# Editing a minibinder against Synechococcus AIR synthase

The binder covers a patch of Synechococcus AIR synthase made of several strands, the glycine- and cysteine-containing loops beside them, and a short stretch of helix. Arginines, hydrophobic side chains and exposed backbone share this surface. The binder is a 92-residue minibinder that meets it mainly with two helices and a strand.

The target sequence, which may be one domain of the protein: MARHAPFRITPQAAAELSRQAALTSRPGVASLELQPGRCQSRVLIIRAGVVVGEPMARTDGMTLWARQDTANQLESMHLDHHHDLRGGGFILRGPKDVQFCTCGVAFSRPSGDAGPGQ

The starting design: GATVRLEPDPATGNYRLRIEVDDEIDDLESVLERARARILNKADVSAADLDRLIDEALKDPKESPRRRLRRFARRVREEFGLPAMGLTIEVQ

The two are predicted to dock like this:
Amino acid sequence: MARHAPFRITPQAAAELSRQAALTSRPGVASLELQPGRCQSRVLIIRAGVVVGEPMARTDGMTLWARQDTANQLESMHLDHHHDLRGGGFILRGPKDVQFCTCGVAFSRPSGDAGPGQ
Amino acid sequence: GATVRLEPDPATGNYRLRIEVDDEIDDLESVLERARARILNKADVSAADLDRLIDEALKDPKESPRRRLRRFARRVREEFGLPAMGLTIEVQ
């Protein structure tokens, strides 16, 4: 069992999620899920207005929800948002041993190539 | 190269996935991976079905990358009924 930096979001990401969630029936929430990528990566799926699993982070009136296994895989990472430079706006950042895709929302860990989706 | 942008359409509230091709595409697989992430984030489509279409785009090395992207975009529009899901896809 390890001590982990909690997953965080920046004010820019929280503002964008708040704008998206306000268009739904559940303002102030968003879910995070992971799906398999094509090269043994994981792709972050962000759904404003959706609640799954448990609360994982709270910032600026936004609550992020994720299942425990998703939260474990996102350990020590944070979600940022930039005006579109690479085509999506949201950017997942984290420790140097994690490889992040130029799409902004996909990653692979060095020892995790046998993930559940593959 | 190419840029892959996901933009809201202010007139409808739907989203546009815009793939803009400059000159040459060095890494078509990378462009398709970026498109994959955007499509999965905004449309409820099967990742396996989308991967089948990506594989179709990658399998013919005689076509230019731009032509393969246009074929991919057309196939995705045809296969998934994207406008009903609030998403359009365009290749410049």

All structures and outcomes here are computed, and none comes from an experiment. Each mutant is made from the current lead, meaning the best design so far, and compared with it. Edits always refer to binder positions.

1. Problem: What does T3A/A47V do to the starting design? Solution: It is predicted to strengthen binding and becomes the current lead. In the binder's first strand, Thr3 has no lasting target contact, whereas Ala3 rests against the target's Arg86. In the second helix, Ala47 only grazes the target's Gln35, and the larger Val47 packs against it. Both edits add packing, so neither can take sole credit, and both are carried forward.

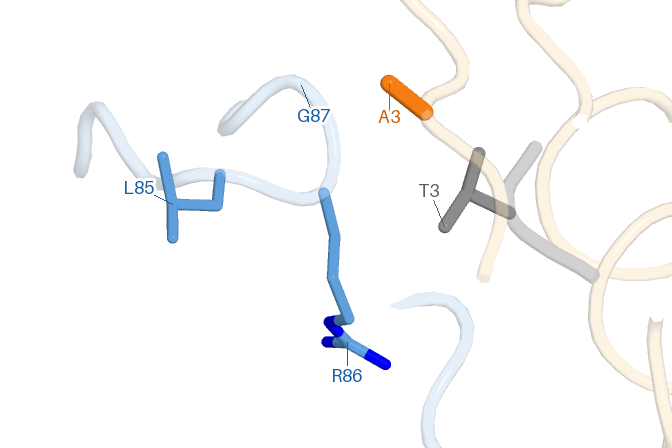
T3A beside the target's Leu85, Arg86 and Gly87, with the old side chain in gray, the new one in orange and target residues in blue. In every panel, a dashed line is a polar contact in that particular model; only those that persist from model to model count as bonds in the text.

2. Problem: How does N41D, in the first helix, fare? Solution: It is expected to hurt greatly. The binder's Asn41 hydrogen-bonds to the backbone of the target's Leu44 and Ile46, lies against Ile45, and bonds to Arg47 through its own backbone. With Asp41, no reliable bound arrangement emerges. Aspartate has nearly the same shape, but it is charged and lacks the amide NH2, so it probably cannot satisfy the target's backbone in the same way.

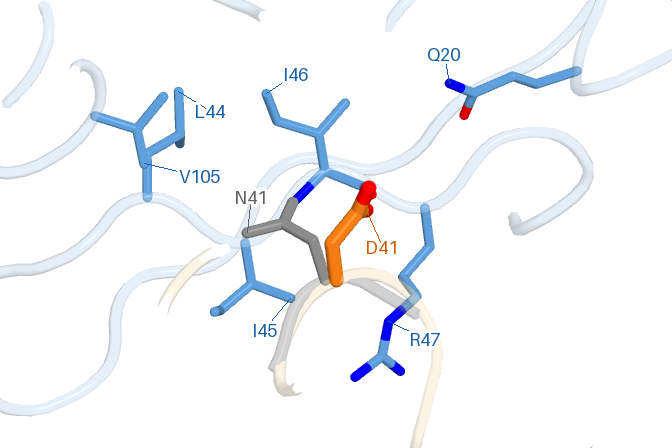
N41D laid onto the earlier design's pose, near the target's Leu44, Ile45, Ile46 and Arg47.

3. Problem: What happens with R5S/N41I? Solution: Predicted binding weakens sharply, and the binder cannot be placed with confidence. In the current lead, Arg5 of the first strand lies against the target's Gly87. Serine has much less reach, while isoleucine at 41 has no side-chain group for hydrogen bonding. Losing the amide is a plausible cause, though the two effects cannot be separated.

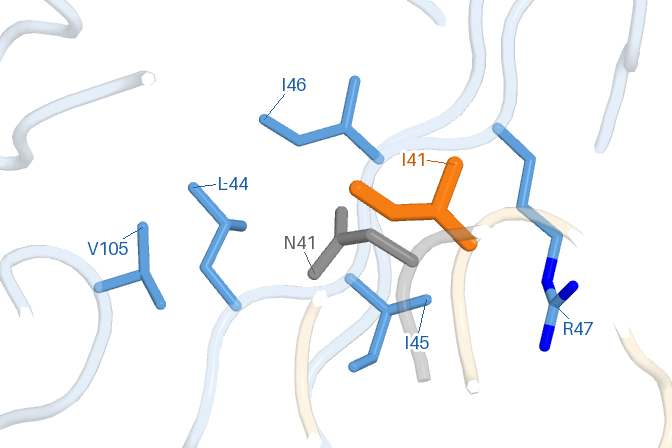
N41I with the target's Leu44, Ile45, Ile46, Arg47 and Val105.

4. Problem: What is the effect of R34H/N41L, both in the first helix? Solution: The pair is predicted to weaken binding severely, leaving the pose uncertain. The binder's Arg34 normally touches the target's Arg86 and Cys103 and hydrogen-bonds to the Arg86 backbone, despite the like charges. Histidine may be too short for that role. Leucine also removes the amide at 41, so the histidine's share of the loss is unknown.

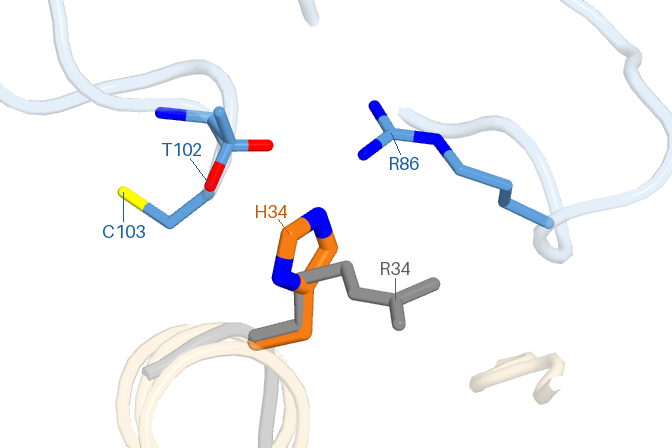
R34H laid onto the earlier design's pose, near the target's Arg86, Thr102 and Cys103.

5. Problem: What does R5I do on its own? Solution: This edit is expected to hurt. Ile5 sits against the target's Gly87 just as Arg5 does, but elsewhere the binder's Lys42 loses its hydrogen bond to the target's Gln20. The local contacts do not explain the result, although a subtle shift of the whole binder might.

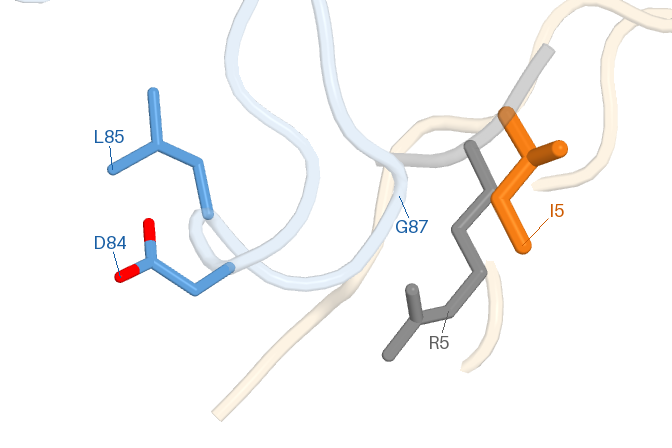
R5I next to the target's Asp84, Leu85 and Gly87.

6. Problem: How does E33R/D55E, one edit in each helix, compare? Solution: Binding is predicted to be much weaker, with no dependable pose. The binder's Glu33 and Asp55 both form salt bridges with the target's Arg38, and Glu33 also packs against that arginine and the target's Cys39. D55E keeps its charge, but E33R puts a positive group where a negative one was. Repulsion is a reasonable suspect, though neither edit is tested alone.

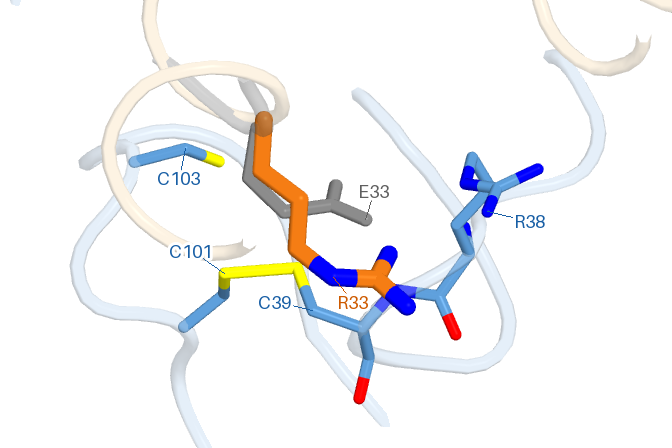
E33R laid onto the earlier design's pose, near the target's Arg38, Cys39, Cys101 and Cys103.

7. Problem: What comes of combining N41D/D55E? Solution: A large loss of binding is predicted, and the complex is again poorly defined. The edits remove the amide that meets the target's Leu44 and Ile46 backbone and lengthen an acid that pairs with the target's Arg38. N41D has this effect by itself, so the mutant says little about glutamate at 55.

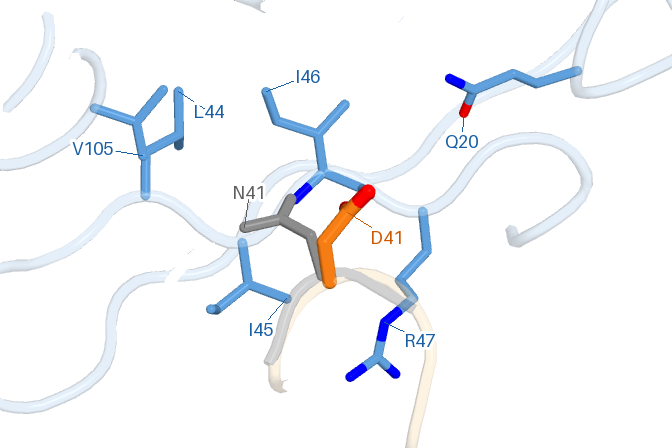
N41D laid onto the earlier design's pose, with the target's Gln20, Leu44, Ile46 and Arg47.

8. Problem: Where does R38L/I54M leave the design? Solution: It is predicted to weaken binding. The binder's own Arg38, in the first helix, hydrogen-bonds to the backbone of the target's Gly88 and Cys103, whereas Leu38 merely brushes Cys103. Met54, in the second helix, keeps Ile54's packing against the target's Arg38. The binder's first strand also shifts its contacts: Ala3 and Val4 let go of the target's Arg86, and Arg5 moves to it from Gly87. A new bond from the binder's Glu33 to the target's Arg38 backbone apparently does not compensate.

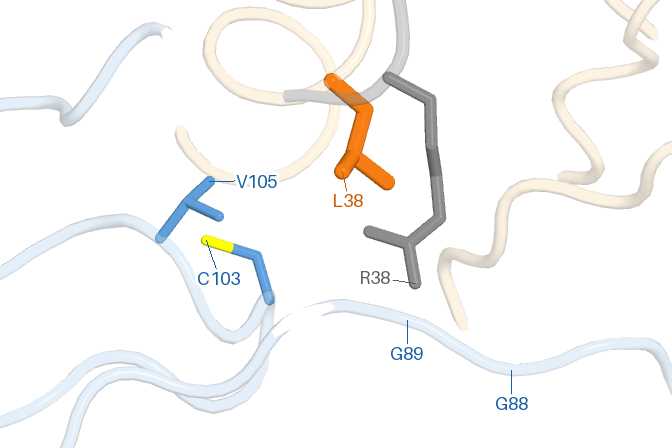
R38L among the target's Gly88, Gly89, Cys103 and Val105.

9. Problem: What does A37M do in the first helix? Solution: It is expected to hurt badly. The binder's Ala37 fits against the target's Cys103, and with Met37 no convincing complex is found. An alanine in contact often marks a place where two proteins approach closely, so the likely explanation is that methionine has too little room.

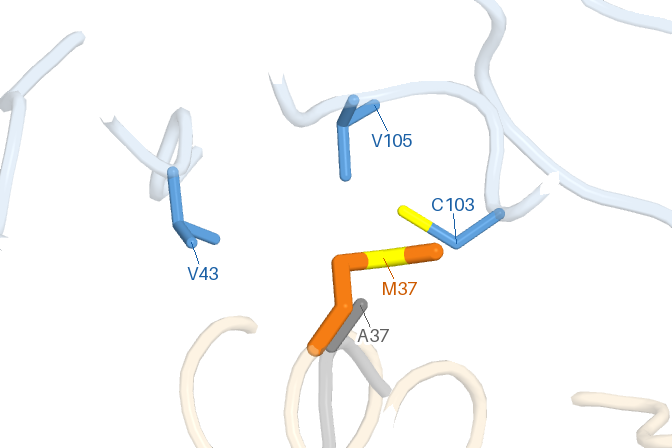
A37M with the target's Val43, Cys103 and Val105.

10. Problem: How does A2L/R38V turn out? Solution: The mutant is predicted to bind far more weakly. In the first strand, Ala2 lightly touches the target's Arg86, and Leu2 makes no persistent contact. Neither does Val38, which gives up the arginine's bonds to the target's Gly88 and Cys103. The binder's Ser30, Glu33 and Arg34 also lose contacts with the target's Thr102, Cys39 and Arg86, respectively. This suggests a loosened first helix, though either edit could contribute.

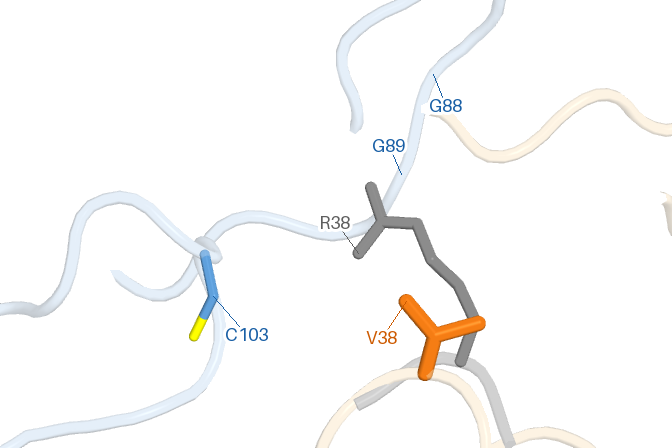
R38V near the target's Gly88, Gly89 and Cys103.

11. Problem: What follows from K42S/I54V? Solution: These edits are expected to hurt considerably. Lys42, in the binder's first helix, hydrogen-bonds to the target's Gln20, while the short Ser42 only skims the target's Arg47. Val54 still lies against the target's Arg38, but the binder's Ala3 loses touch with the target's Arg86. The missing bond to Gln20 may matter, although it is not the only change.

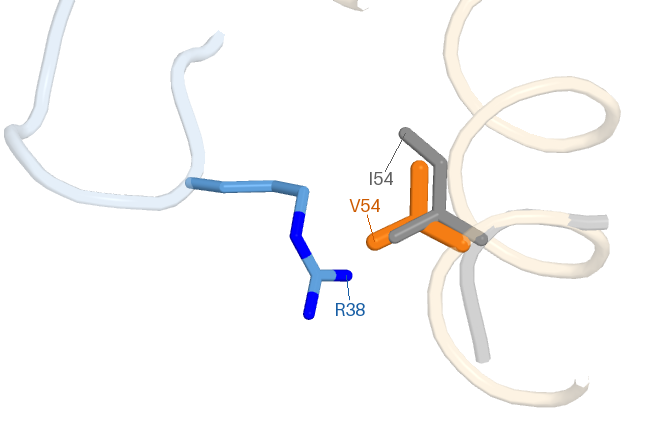
I54V beside the target's Arg38.

12. Problem: What about N41R? Solution: Predicted binding falls steeply, and the binder has no trustworthy placement. Arginine can donate hydrogen bonds, but it is charged and much longer than asparagine. Taken with the aspartate, isoleucine and leucine mutants, this suggests that the target backbone at Leu44 and Ile46 calls for a compact, neutral amide.

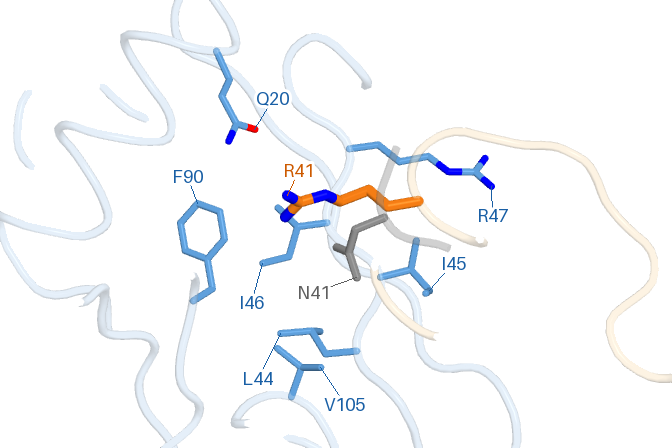
N41R with the target's Gln20, Leu44, Ile46, Arg47 and Phe90.

13. Problem: What does D51E change in the second helix? Solution: It is expected to help, and it joins T3A/A47V in the current lead. Like Asp51, Glu51 packs against the target's Arg38 and forms a salt bridge with it. The differences lie elsewhere: the binder's Glu29 replaces Glu33 as a partner of that arginine, and Glu33 also leaves the target's Cys39. The binder's Asn41 gains a hydrogen bond to the target's Gln20, and the Val47 backbone gains one to the target's Gln35. The extra methylene may let the binder settle more favorably.

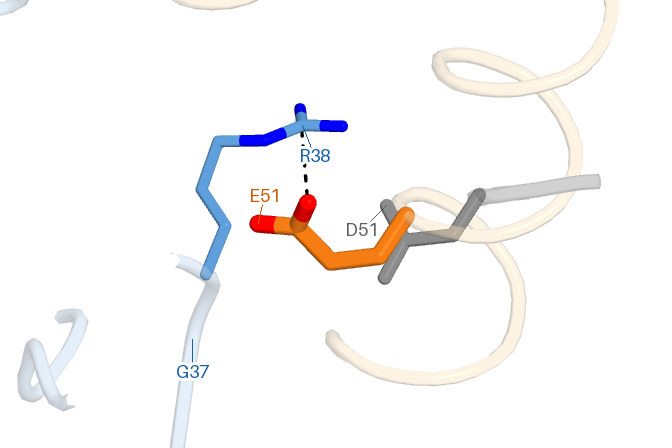
D51E next to the target's Gly37 and Arg38.

14. Problem: How does R38Q/L58W compare with the current lead? Solution: Weaker binding is predicted. The binder's Gln38 preserves the hydrogen bond to the target's Gly88 backbone, while Trp58 loses Leu58's faint second-helix contact with the target's Arg38. The binder's Glu51 gains a backbone bond to that arginine, but Glu29 loses its salt bridge, and Arg34 stops packing against the target's Arg86. Keeping the Gly88 bond is thus not enough here, and the cost could come from either edit.

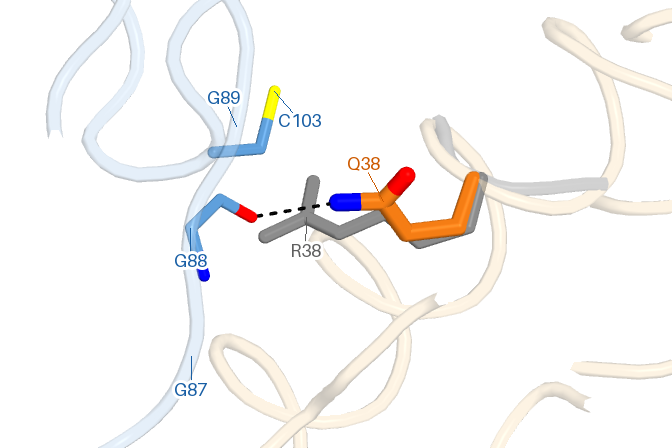
R38Q near the target's Gly87, Gly88, Gly89 and Cys103.

15. Problem: What results from R36V/L40F, both in the first helix? Solution: The pair is predicted to weaken binding greatly, and the pose becomes unreliable. The binder's Arg36 lies near the like-charged target Arg38, so removing it might seem useful. Leu40, however, nestles against the target's Ile45 and bonds through its backbone to the target's Arg47. Phenylalanine may crowd that spot, or valine may destabilize the helix.

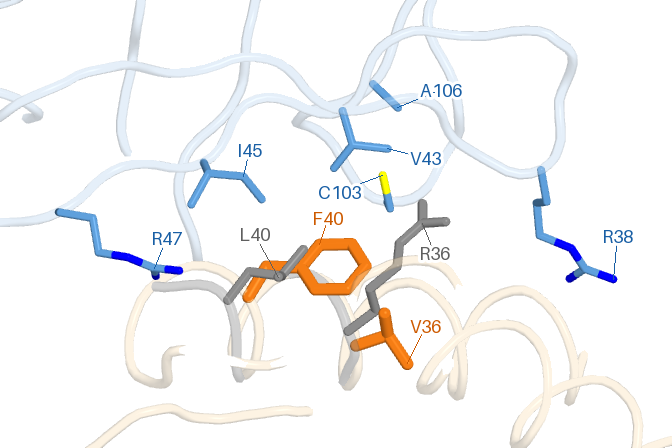
L40F and R36V with the target's Arg38, Val43, Ile45 and Arg47.

16. Problem: What is the outcome of E29Q/E51D? Solution: It is expected to hurt. The neutral Gln29, in the first helix, loses the salt bridge to the target's Arg38, while Asp51 keeps its own and the binder's Glu33 resumes its earlier contacts. The binder's Tyr15, Arg34 and Asn41 lose contacts with the target's Leu23, Arg86 and Gln20, respectively. Because E51D undoes a favorable edit, the cost of E29Q itself is unclear.

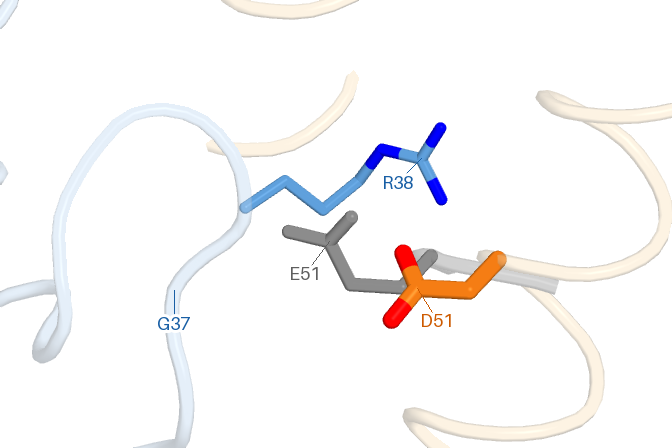
E51D beside the target's Gly37 and Arg38.

17. Problem: What does K42M do by itself? Solution: It is predicted to weaken binding substantially. The binder's Met42 retains lysine's packing against the target's Gln20 but loses the hydrogen bond, and new packing between the binder's Asn41 and the target's Phe90 does not make up for it. Methionine is similar in size, so this result, like the serine mutant, points to lysine's charged, hydrogen-bonding tip as the useful part.

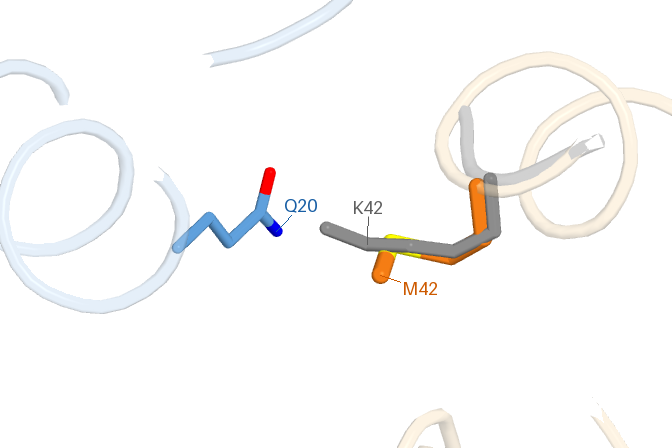
K42M next to the target's Gln20.

The best design overall is mutant 13, which carries T3A/A47V/D51E. Its interface is modelled with confidence, and it is predicted to bind much more strongly than the starting design.

The final sequence: GAAVRLEPDPATGNYRLRIEVDDEIDDLESVLERARARILNKADVSVADLERLIDEALKDPKESPRRRLRRFARRVREEFGLPAMGLTIEVQ

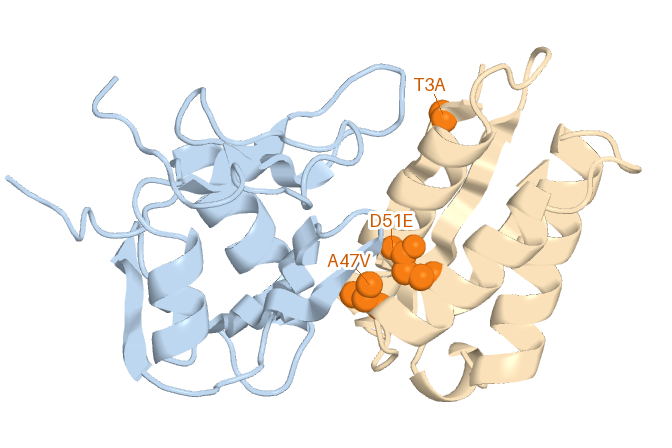
The final complex, with the target in pale blue, the binder in pale orange and side chains that differ from the start as orange spheres.

So what does this target want? In the binder's first helix, the predictions favor a small residue at 37, asparagine at 41 to meet the target's Ile46 backbone and Gln20, and lysine at 42 to bond with that same glutamine. Single edits support all three. The target's Arg38 favors acidic partners, supplied by the binder's Glu29, Glu51 and Asp55, with glutamate preferred over aspartate at 51.

Along the target's loop from Leu85 to Gly88, the favored design uses the binder's Ala3 for packing, the Val4 backbone for strand-like pairing, and arginines at 5, 34 and 38 for hydrogen bonds to the target backbone. The binder's Leu40 and Val47 cover the hydrophobic strand surface around the target's Ile45. Among these positions, only 5 is tested alone, so the other preferences are less certain.

The predictions argue against bulk at binder position 37, any tested replacement of Asn41, and hydrophobic substitutes for Arg5 or Lys42. More tentatively, they disfavor replacing the binder's Arg38 or swapping an acid for a positive charge beside the target's Arg38.